A largely helical protein surface that mixes aromatic rings, glycines and charges of both signs poses a problem of chemical matching. An antibody has to cover the nonpolar parts while compensating each polar group it takes out of water. The target here is a Rap1a immunity protein domain-containing protein from Hyphomicrobiales, and the binder is an antibody Fv. All structures and effects on binding come from computation, not from experiment.

Target sequence: MTAGVVMEKMKPKELYSYVYGIVEGMAYARFRKDTVAAGAKTETGMTCIYNWFFSGNGKSYADITAAFRKYPEHGPPVIVAALIKKKCGE

Starting Fv: VH: EVQLLESGPGLVKPSQTLSLTCTVSGGSLSSFKTYSSWIRQHPGKGLEWIGYIFYSGTANYNPSLKSRVAMSVDTSKNQFSLTLSSVTAADTAVYYCARFVSILSPRAIWGQGTLVTVSS VL: DIQMTQSPSSLSASVGDRVTIACRASQSIEFFLNWYQQKPGKAPKLLIYADDYLDSGVPSRFSGSGSGTDFTLTISSVRPEDFATYFCQQLMRAPFTFGQGTKVDIK

This is the structural model for those sequences.
Amino acid sequence: MTAGVVMEKMKPKELYSYVYGIVEGMAYARFRKDTVAAGAKTETGMTCIYNWFFSGNGKSYADITAAFRKYPEHGPPVIVAALIKKKCGE
Amino acid sequence: EVQLLESGPGLVKPSQTLSLTCTVSGGSLSSFKTYSSWIRQHPGKGLEWIGYIFYSGTANYNPSLKSRVAMSVDTSKNQFSLTLSSVTAADTAVYYCARFVSILSPRAIWGQGTLVTVSS
Amino acid sequence: DIQMTQSPSSLSASVGDRVTIACRASQSIEFFLNWYQQKPGKAPKLLIYADDYLDSGVPSRFSGSGSGTDFTLTISSVRPEDFATYFCQQLMRAPFTFGQGTKVDIK
């Protein structure tokens, strides 16, 4: 499913819940990746993602949907991952 | 059932620091992705958002108060706190603590409020 | 900062009347809007979140609508317990500002 299809077909709150799920999954995956690499519980990457998306309220969500409009041919997870990389590194 | 209760002095003298504590009962303050917030209501006026502290410890304050406000969390006491320095009569208000989880979550829970009067 | 402007500031209604309250944001807040009811001496109580979702236990005579910058709270048939002050709050961007309130009085 492409970002353009998601923007066309999903209702506003459905779209928010979809993006929420992507971000939450990526935050947890970052935690797992960082913890394995460090050999110890490492939350800094996950915390950066949560601070970006949740403590920033609706602004981060608006940035994501703007990126979906700009790159309608790309998958939503790819776009979200790029924004996370820009804010929180790899 | 989660409940919030504000506590602190009801009277504060000008130029002193106002300190308030919100005690959370029936649930954990350290709940994942929660916002712990302070809001005040001036006599006969509307509501003013003071700020929040996110579960991660990241704080965000109203720019109008940023130079005078600080917030903290004590997870061992299940409490979060507000300090407001250099108070004047303009800081007289009912102060509320509140918690919420997500914009799409109906768990916006408010305390009862506590009146703080700034007077000589 | 995003300014929230409510209208009217006050209104009078009889039991059974349809009441509408408007809230306007100075810039788009999409659906990041809450409505609260406040009775004298009490904390605000959440009625509606995300512009049109009813909080648990809120009567179905309350509804929210709108998008972007213009939002409406509607009480389809006012009851005695609905005479209160109503506030909107945007949650799009800090500071999470409130409207100035709308007092609904009995006629």
């Amino acid at each position: 499913m492409t970002a353009g299809v998601v923007m066309e077909k999903m209702k506003p709150k459905e779209l928010y819940s979809y993006v929420y799920g992507i971000v939450e999954g990526m935050a947890y995956a970052r935690f797992r990746k960082d913890t394995v690499a460090a050999g110890a519980k490492t939350e800094t990457g996950m915390t950066c993602i949560y601070n970006w998306f949740f403590s920033g309220n609706g602004k981060s969500y608006a940035d994501i949907t703007a990126a979906f409009r700009k790159y309608p041919e790309h998958g939503p997870p790819v776009i979200v991952a790029a924004l996370i990389k820009k804010k929180c590194g790899e | 059932e989660v409940q919030l209760l504000e506590s602190g002095p009801g009277l504060v003298k000008p130029s002193q620091t106002l300190s308030l504590t919100c005690t959370v009962s029936g649930g954990s303050l350290s709940s994942f992705k929660t916002y712990s917030s302070w809001i005040r209501q001036h006599p006969g006026k509307g509501l003013e958002w003071i700020g929040y502290i996110f579960y991660s410890g990241t704080a965000n304050y109203n720019p109008s108060l940023k130079s005078r406000v600080a917030m903290s969390v004590d997870t061992s006491k299940n409490q979060f706190s507000l300090t407001l320095s250099s108070v004047t009569a303009a800081d007289t208000a009912v102060y509320y603590c509140a918690r919420f989880v997500s914009i799409l979550s109906p768990r916006a829970i408010w305390g009862q409020g506590t009146l703080v009067t700034v007077s000589s | 900062d995003i300014q929230m402007t409510q209208s009217p500031s006050s209104l009078s209604a009889s039991v059974g009347d349809r009441v509408t309250i408007a809230c306007r944001a100075s810039q788009s807040i999409e659906f990041f809007l809450n409505w609260y009811q406040q009775k004298p001496g009490k904390a605000p109580k959440l009625l509606i979140y995300a512009d049109d979702y009813l909080d648990s236990g809120v009567p179905s005579r309350f509804s929210g609508s709108g998008s972007g910058t213009d939002f409406t709270l509607t009480i389809s048939s006012v009851r005695p317990e609905d005479f209160a002050t109503y506030f909107c709050q945007q949650l799009m961007r800090a500071p999470f500002t409130f409207g100035q309130g709308t007092k609904v009085d009995i006629k």

HC and LC mark the binder's heavy and light chains, each numbered sequentially rather than by an antibody scheme. At the outset, the HC loops mainly face target E24 and the stretch from Y50 to S55, while the LC loops face target P12, K13, Y16 and the stretch from N57 to Y61. Each candidate is made from, and compared with, the best design so far, called the reference.

We begin with HC F54M and LC F31V/R93H. This candidate is far less likely to bind, by the model. HC F54 lies against target Y50, F54 and S55, LC F31 covers target P12, K13, Y16 and Y61, and LC R93 only grazes target N57 and K59. The variant cannot be placed reliably. Removing two well-engaged rings is a plausible cause, though the three changes cannot be separated.

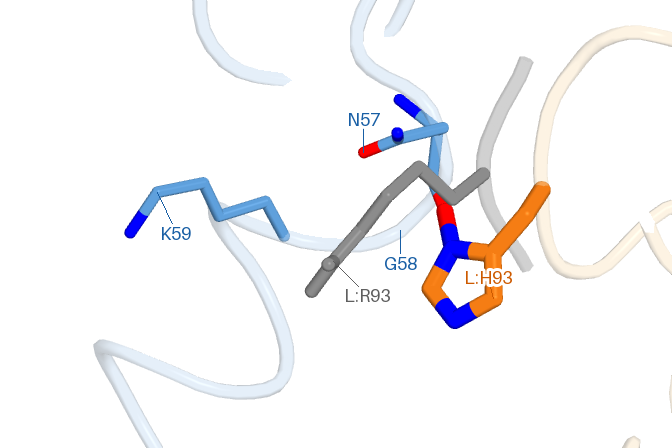
LC R93H near target N57, G58 and K59, with the old side chain gray, the new one orange and target residues blue. Here and below, any dashes link polar atoms that lie close in one sampled model; some don't hold up in repeat predictions, and the text doesn't count them.

Next is HC S56V, in CDR-H2, and computed binding goes down. Serine hydrogen-bonds to target N51, whereas valine has no hydroxyl and rests against target T47 instead. Two contacts elsewhere, with target F54 and Y61, also disappear. The new nonpolar contact apparently does not repay these losses.

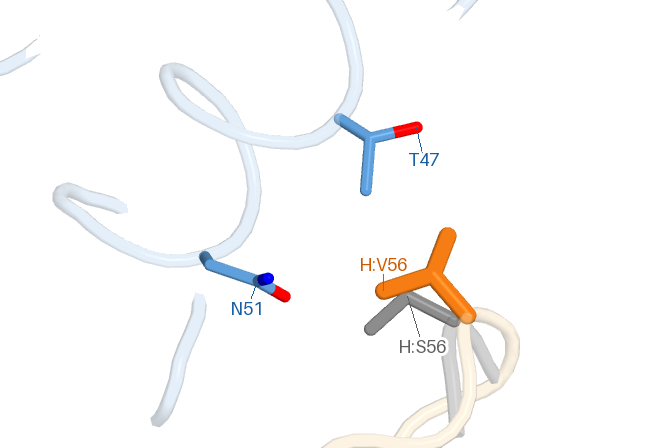
HC S56V with target T47 and N51.

LC D52G, in CDR-L2, is expected to reduce affinity sharply. The aspartate forms a salt bridge with target K13, and with glycine no dependable complex emerges. This single change shows that the position matters, probably through the charge pair, although glycine may also loosen the loop.

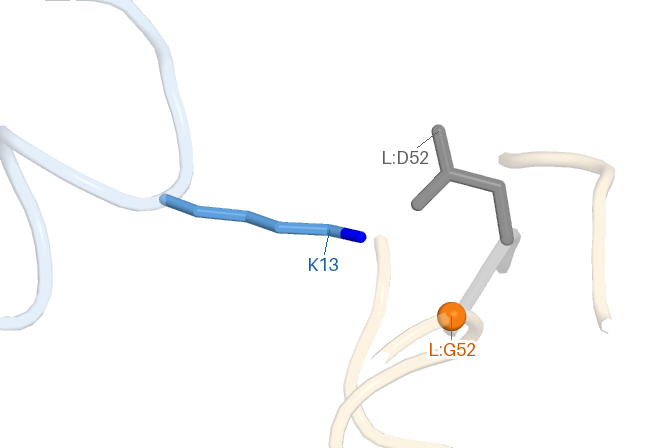
LC D52G with target K13.

Its neighbor is changed in LC Y53K, which is inferior by the score. Tyrosine lies against target K13, but the new lysine hardly reaches it. A likely explanation is that a useful surface is lost while a positive charge is placed near another.

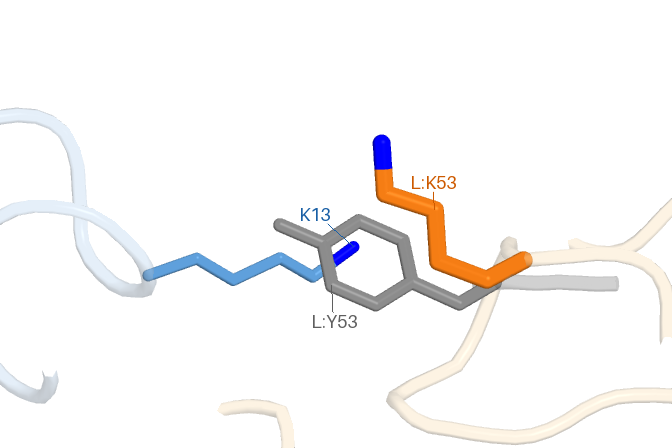
LC Y53K with target K13.

With HC Y35S and LC R93Q, computed binding goes up greatly, and this pair becomes the reference. HC Y35 touches target F54 and S55 and hydrogen-bonds to the backbone of the former; serine makes no lasting contact. LC Q93 still brushes target N57 but no longer K59. Elsewhere, HC F32 gains target E43 and M46, and HC K33 lies closer along target E24. However, hydrogen bonds to target Y20 and S55 vanish, as does the salt bridge from LC D51 to target K13.

The contacts alone do not explain so large a gain. The smaller serine may let the HC settle differently, or removing arginine may ease repulsion from target K59. Neither change is tested alone.

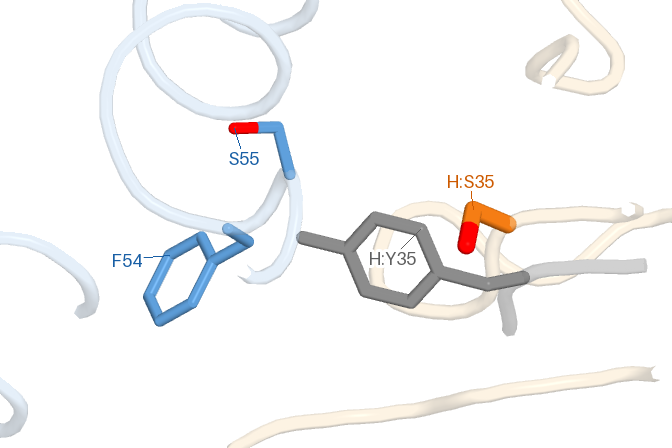
HC Y35S with target F54 and S55.

HC K33R, in CDR-H1, leaves computed binding essentially level, so the reference stands. Both side chains form a salt bridge with target E24, and the aromatic contact shifts from target Y50 to F54. Either long, positive residue seems to serve.

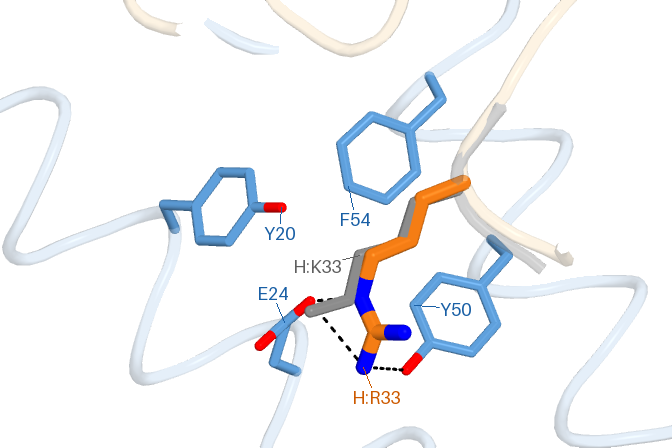
HC K33R among target Y20, E24, Y50 and F54.

The CDR-L1 pair LC E30T/F31Y is far inferior by the score. LC E30 only skims target Y61, while LC F31 sits against target P12, K13 and Y16. The variant has no trustworthy bound arrangement. Tyrosine's added hydroxyl could be hard to accommodate there, but the threonine may also contribute.

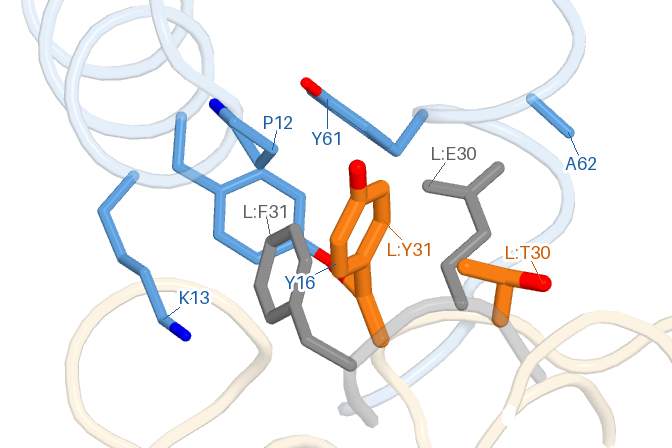
LC E30T/F31Y with target P12, K13, Y16, Y61 and A62.

LC M92F, in CDR-L3, is expected to enhance affinity and is carried forward. Both residues make backbone-to-backbone hydrogen bonds with target G58 and K59, but phenylalanine extends the side-chain contact from target G58 to A62. Glycine and alanine leave room for a flat ring to approach a helix, which probably explains the gain. HC Y52 also regains its hydrogen bond to the target S55 backbone, although HC F100 and LC L91 lose contacts with target G56 and G58, respectively.

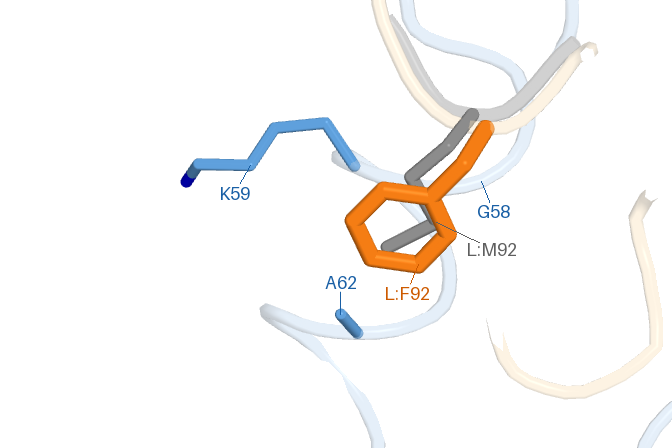
LC M92F with target G58, K59 and A62.

For HC F54L/Y55V/L104I, computed binding goes down steeply. HC L54 touches target N51 instead of F54 and S55, HC V55 loses a marginal contact with target E43, and HC I104 keeps the leucine's partners, target K13 and Y16. HC K33 and I103 also lose aromatic neighbors, while LC F31 and D51 recover contacts. The missing HC F54 ring is the leading suspect, though it is not isolated.

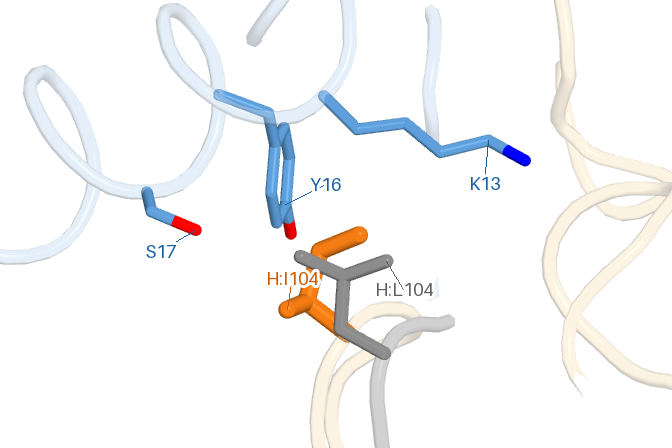
HC L104I with target K13, Y16 and S17.

HC F32L/K33R is about as likely to bind as the reference, by the model, and is not kept. Leucine covers target M46 and Y50 as phenylalanine does, and arginine preserves the salt bridge to target E24. HC position 32 appears to accept nonpolar bulk without requiring a ring.

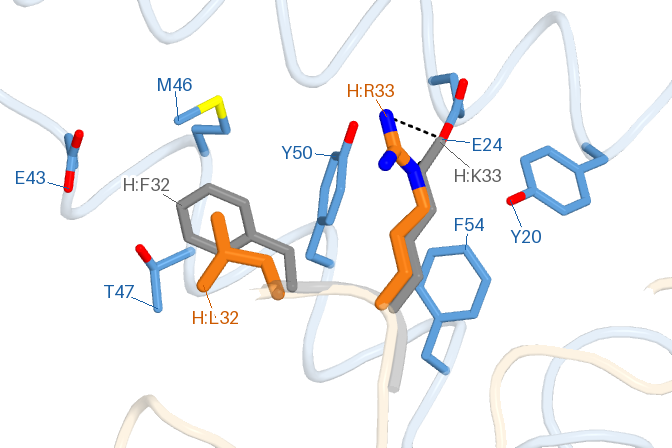
HC F32L/K33R with target Y20, E24, E43, M46, T47, Y50 and F54.

Combining HC Y52D with LC F31Y is expected to reduce affinity greatly. HC Y52 rests on target S55 and hydrogen-bonds to its backbone, which a short aspartate is unlikely to reproduce. LC F31Y again alters the ring beside target P12, K13 and Y16. No reliable placement results, and either change could be responsible.

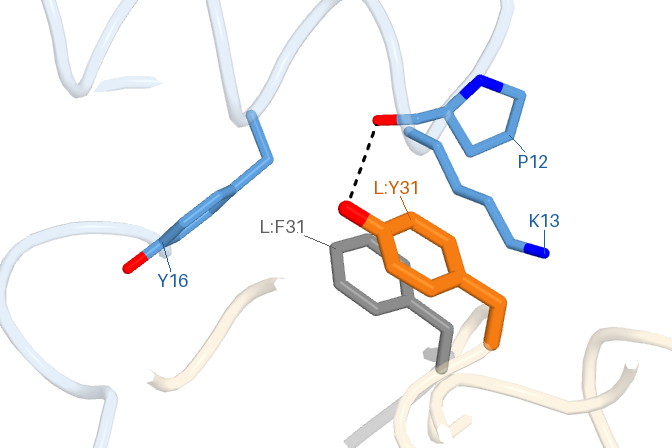
LC F31Y with target P12, K13 and Y16.

HC K33F/L104V with LC F32E is much less likely to bind, by the model. HC F33 cannot form the salt bridge to target E24, HC V104 offers less surface to target K13 and Y16, and LC E32 puts a charge where a ring meets target Y16, G58 and Y61. These are all plausible costs, but the complex is too uncertain to apportion them.

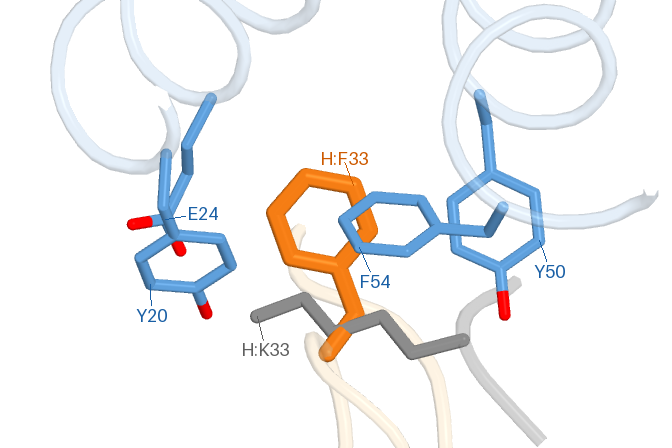
HC K33F among target Y20, E24, Y50 and F54.

LC F92D makes computed binding go down markedly. Aspartate keeps the backbone hydrogen bond to target G58 but loses the one to K59, along with the ring's cover of target G58 and A62. The interface shifts: the HC gains contacts with target S17, Y20 and E43, while others with target K13, F54 and G58 disappear. A small, charged group seems poorly suited to the patch that phenylalanine covers.

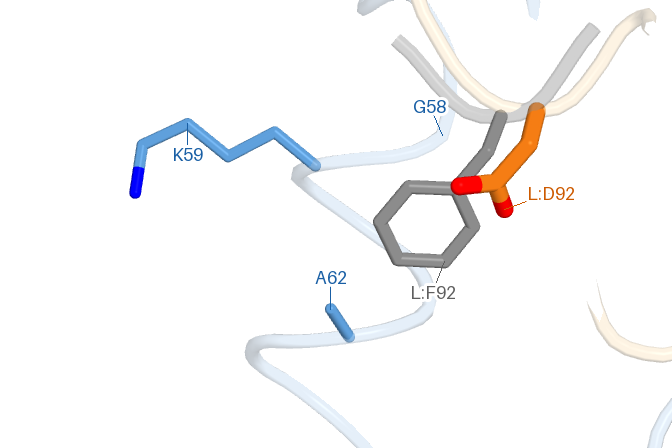
LC F92D with target G58, K59 and A62.

Now consider HC Y52L/F54G with LC F31Y, a candidate much inferior by the score. It removes two rings that meet target S55, one also touching target F54, and again adds a hydroxyl near target P12, K13 and Y16. Its position on the target is unresolved. LC F31Y has now accompanied three large losses, which makes it suspect, but always alongside other changes.

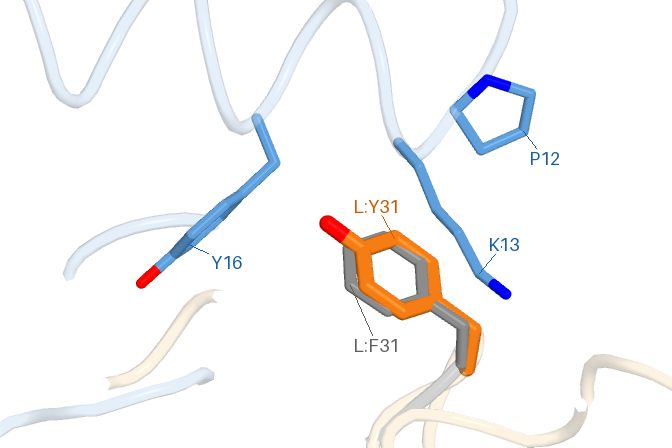
LC F31Y, laid onto the reference's pose, with target P12, K13 and Y16.

HC K33R/T58L with LC A94P is more likely to bind, by the model, and becomes the reference. Arginine keeps the salt bridge to target E24. HC L58 trades threonine's hydrogen bond to target N51 for a van der Waals contact with it. LC P94 lightly touches target S55, where alanine has no persistent partner. Since HC K33R was neutral earlier, the gain may come from leucine's larger surface or proline's stiffening of CDR-L3, but neither is isolated.

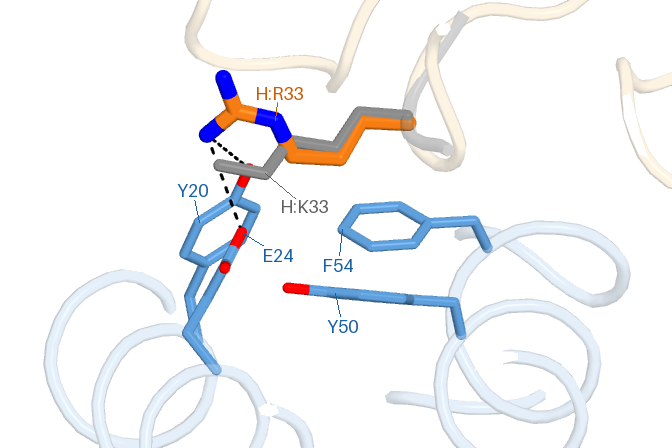
HC K33R with target Y20, E24, Y50 and F54.

With HC S105L, in CDR-H3, computed binding hardly moves, and the reference is retained. Neither serine nor leucine engages the target consistently, so the added nonpolar surface presumably has nothing to cover.

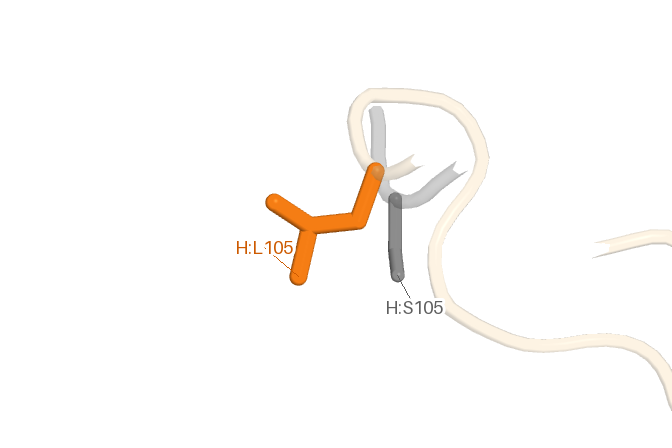
HC S105L, with no target residue close enough to be drawn.

LC D51E/F92Y is comparable by the score and is not adopted. Either acid at LC position 51 only grazes target K13. LC Y92 keeps both backbone hydrogen bonds and covers target G58, K59 and A62 just as phenylalanine now does, suggesting that there is room for a hydroxyl here.

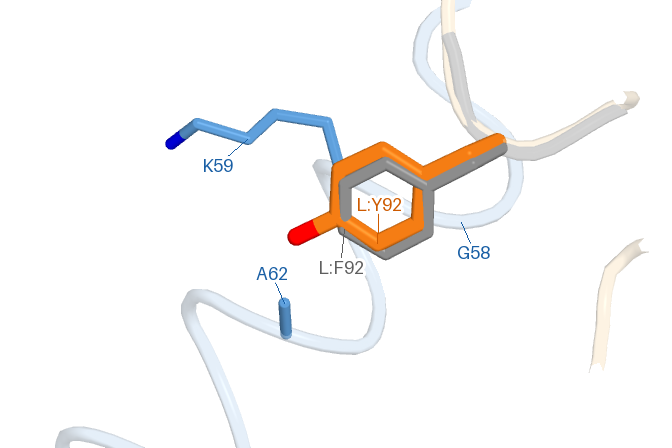
LC F92Y with target G58, K59 and A62.

HC I103P/S105L with LC Y53D is expected to leave affinity about unchanged, so the reference stays. HC P103 preserves the contact with target Y16, HC L105 remains uninvolved, and LC F32 loses target N57. LC D53 replaces the ring's contact with target K13 by a salt bridge. That may be an even trade, consistent with lysine faring worse at this position, though the other changes could mask an effect.

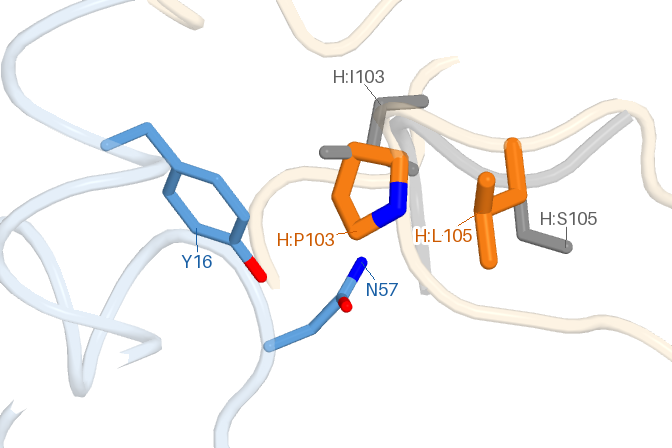
HC I103P/S105L with target Y16 and N57.

The best design overall therefore carries HC K33R/Y35S/T58L and LC M92F/R93Q/A94P. It is far superior to the starting Fv by the score, and its interface is modelled with confidence.

Its sequence: VH: EVQLLESGPGLVKPSQTLSLTCTVSGGSLSSFRTSSSWIRQHPGKGLEWIGYIFYSGLANYNPSLKSRVAMSVDTSKNQFSLTLSSVTAADTAVYYCARFVSILSPRAIWGQGTLVTVSS VL: DIQMTQSPSSLSASVGDRVTIACRASQSIEFFLNWYQQKPGKAPKLLIYADDYLDSGVPSRFSGSGSGTDFTLTISSVRPEDFATYFCQQLFQPPFTFGQGTKVDIK

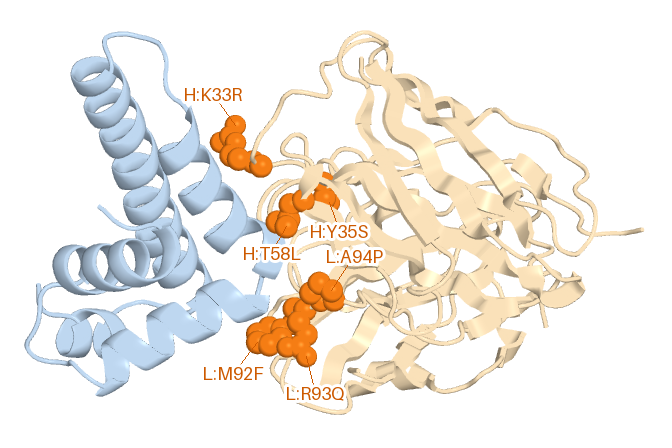
The whole final complex, with the target pale blue, the binder pale orange and side chains that differ from the start as orange spheres.

For this target, the predictions favor nonpolar cover secured by a few polar anchors. Target K13 calls for an acid at LC 52, with tyrosine, or possibly aspartate, at LC 53. Target E24 pairs with lysine or arginine at HC 33, and target N51 with the hydroxyl of HC S56. Over target G58 and A62, the predictions favor phenylalanine or tyrosine at LC 92, whose backbone hydrogen-bonds to target G58 and K59.

Grouped changes give less certain support for keeping LC F31, LC F32 and HC L104 around target Y16, and HC Y52 and F54 against target S55. HC 32 accepts phenylalanine or leucine beside target M46 and Y50. The pair HC S35 and LC Q93 is favored as a unit, as is HC L58 with LC P94 in the presence of HC R33.

The predictions argue against removing the LC 52 acid, putting lysine at LC 53, placing valine at HC 56 or placing aspartate at LC 92. Tyrosine at LC 31 deserves caution, and added bulk at HC 105, out of the target's reach, brings no computed benefit.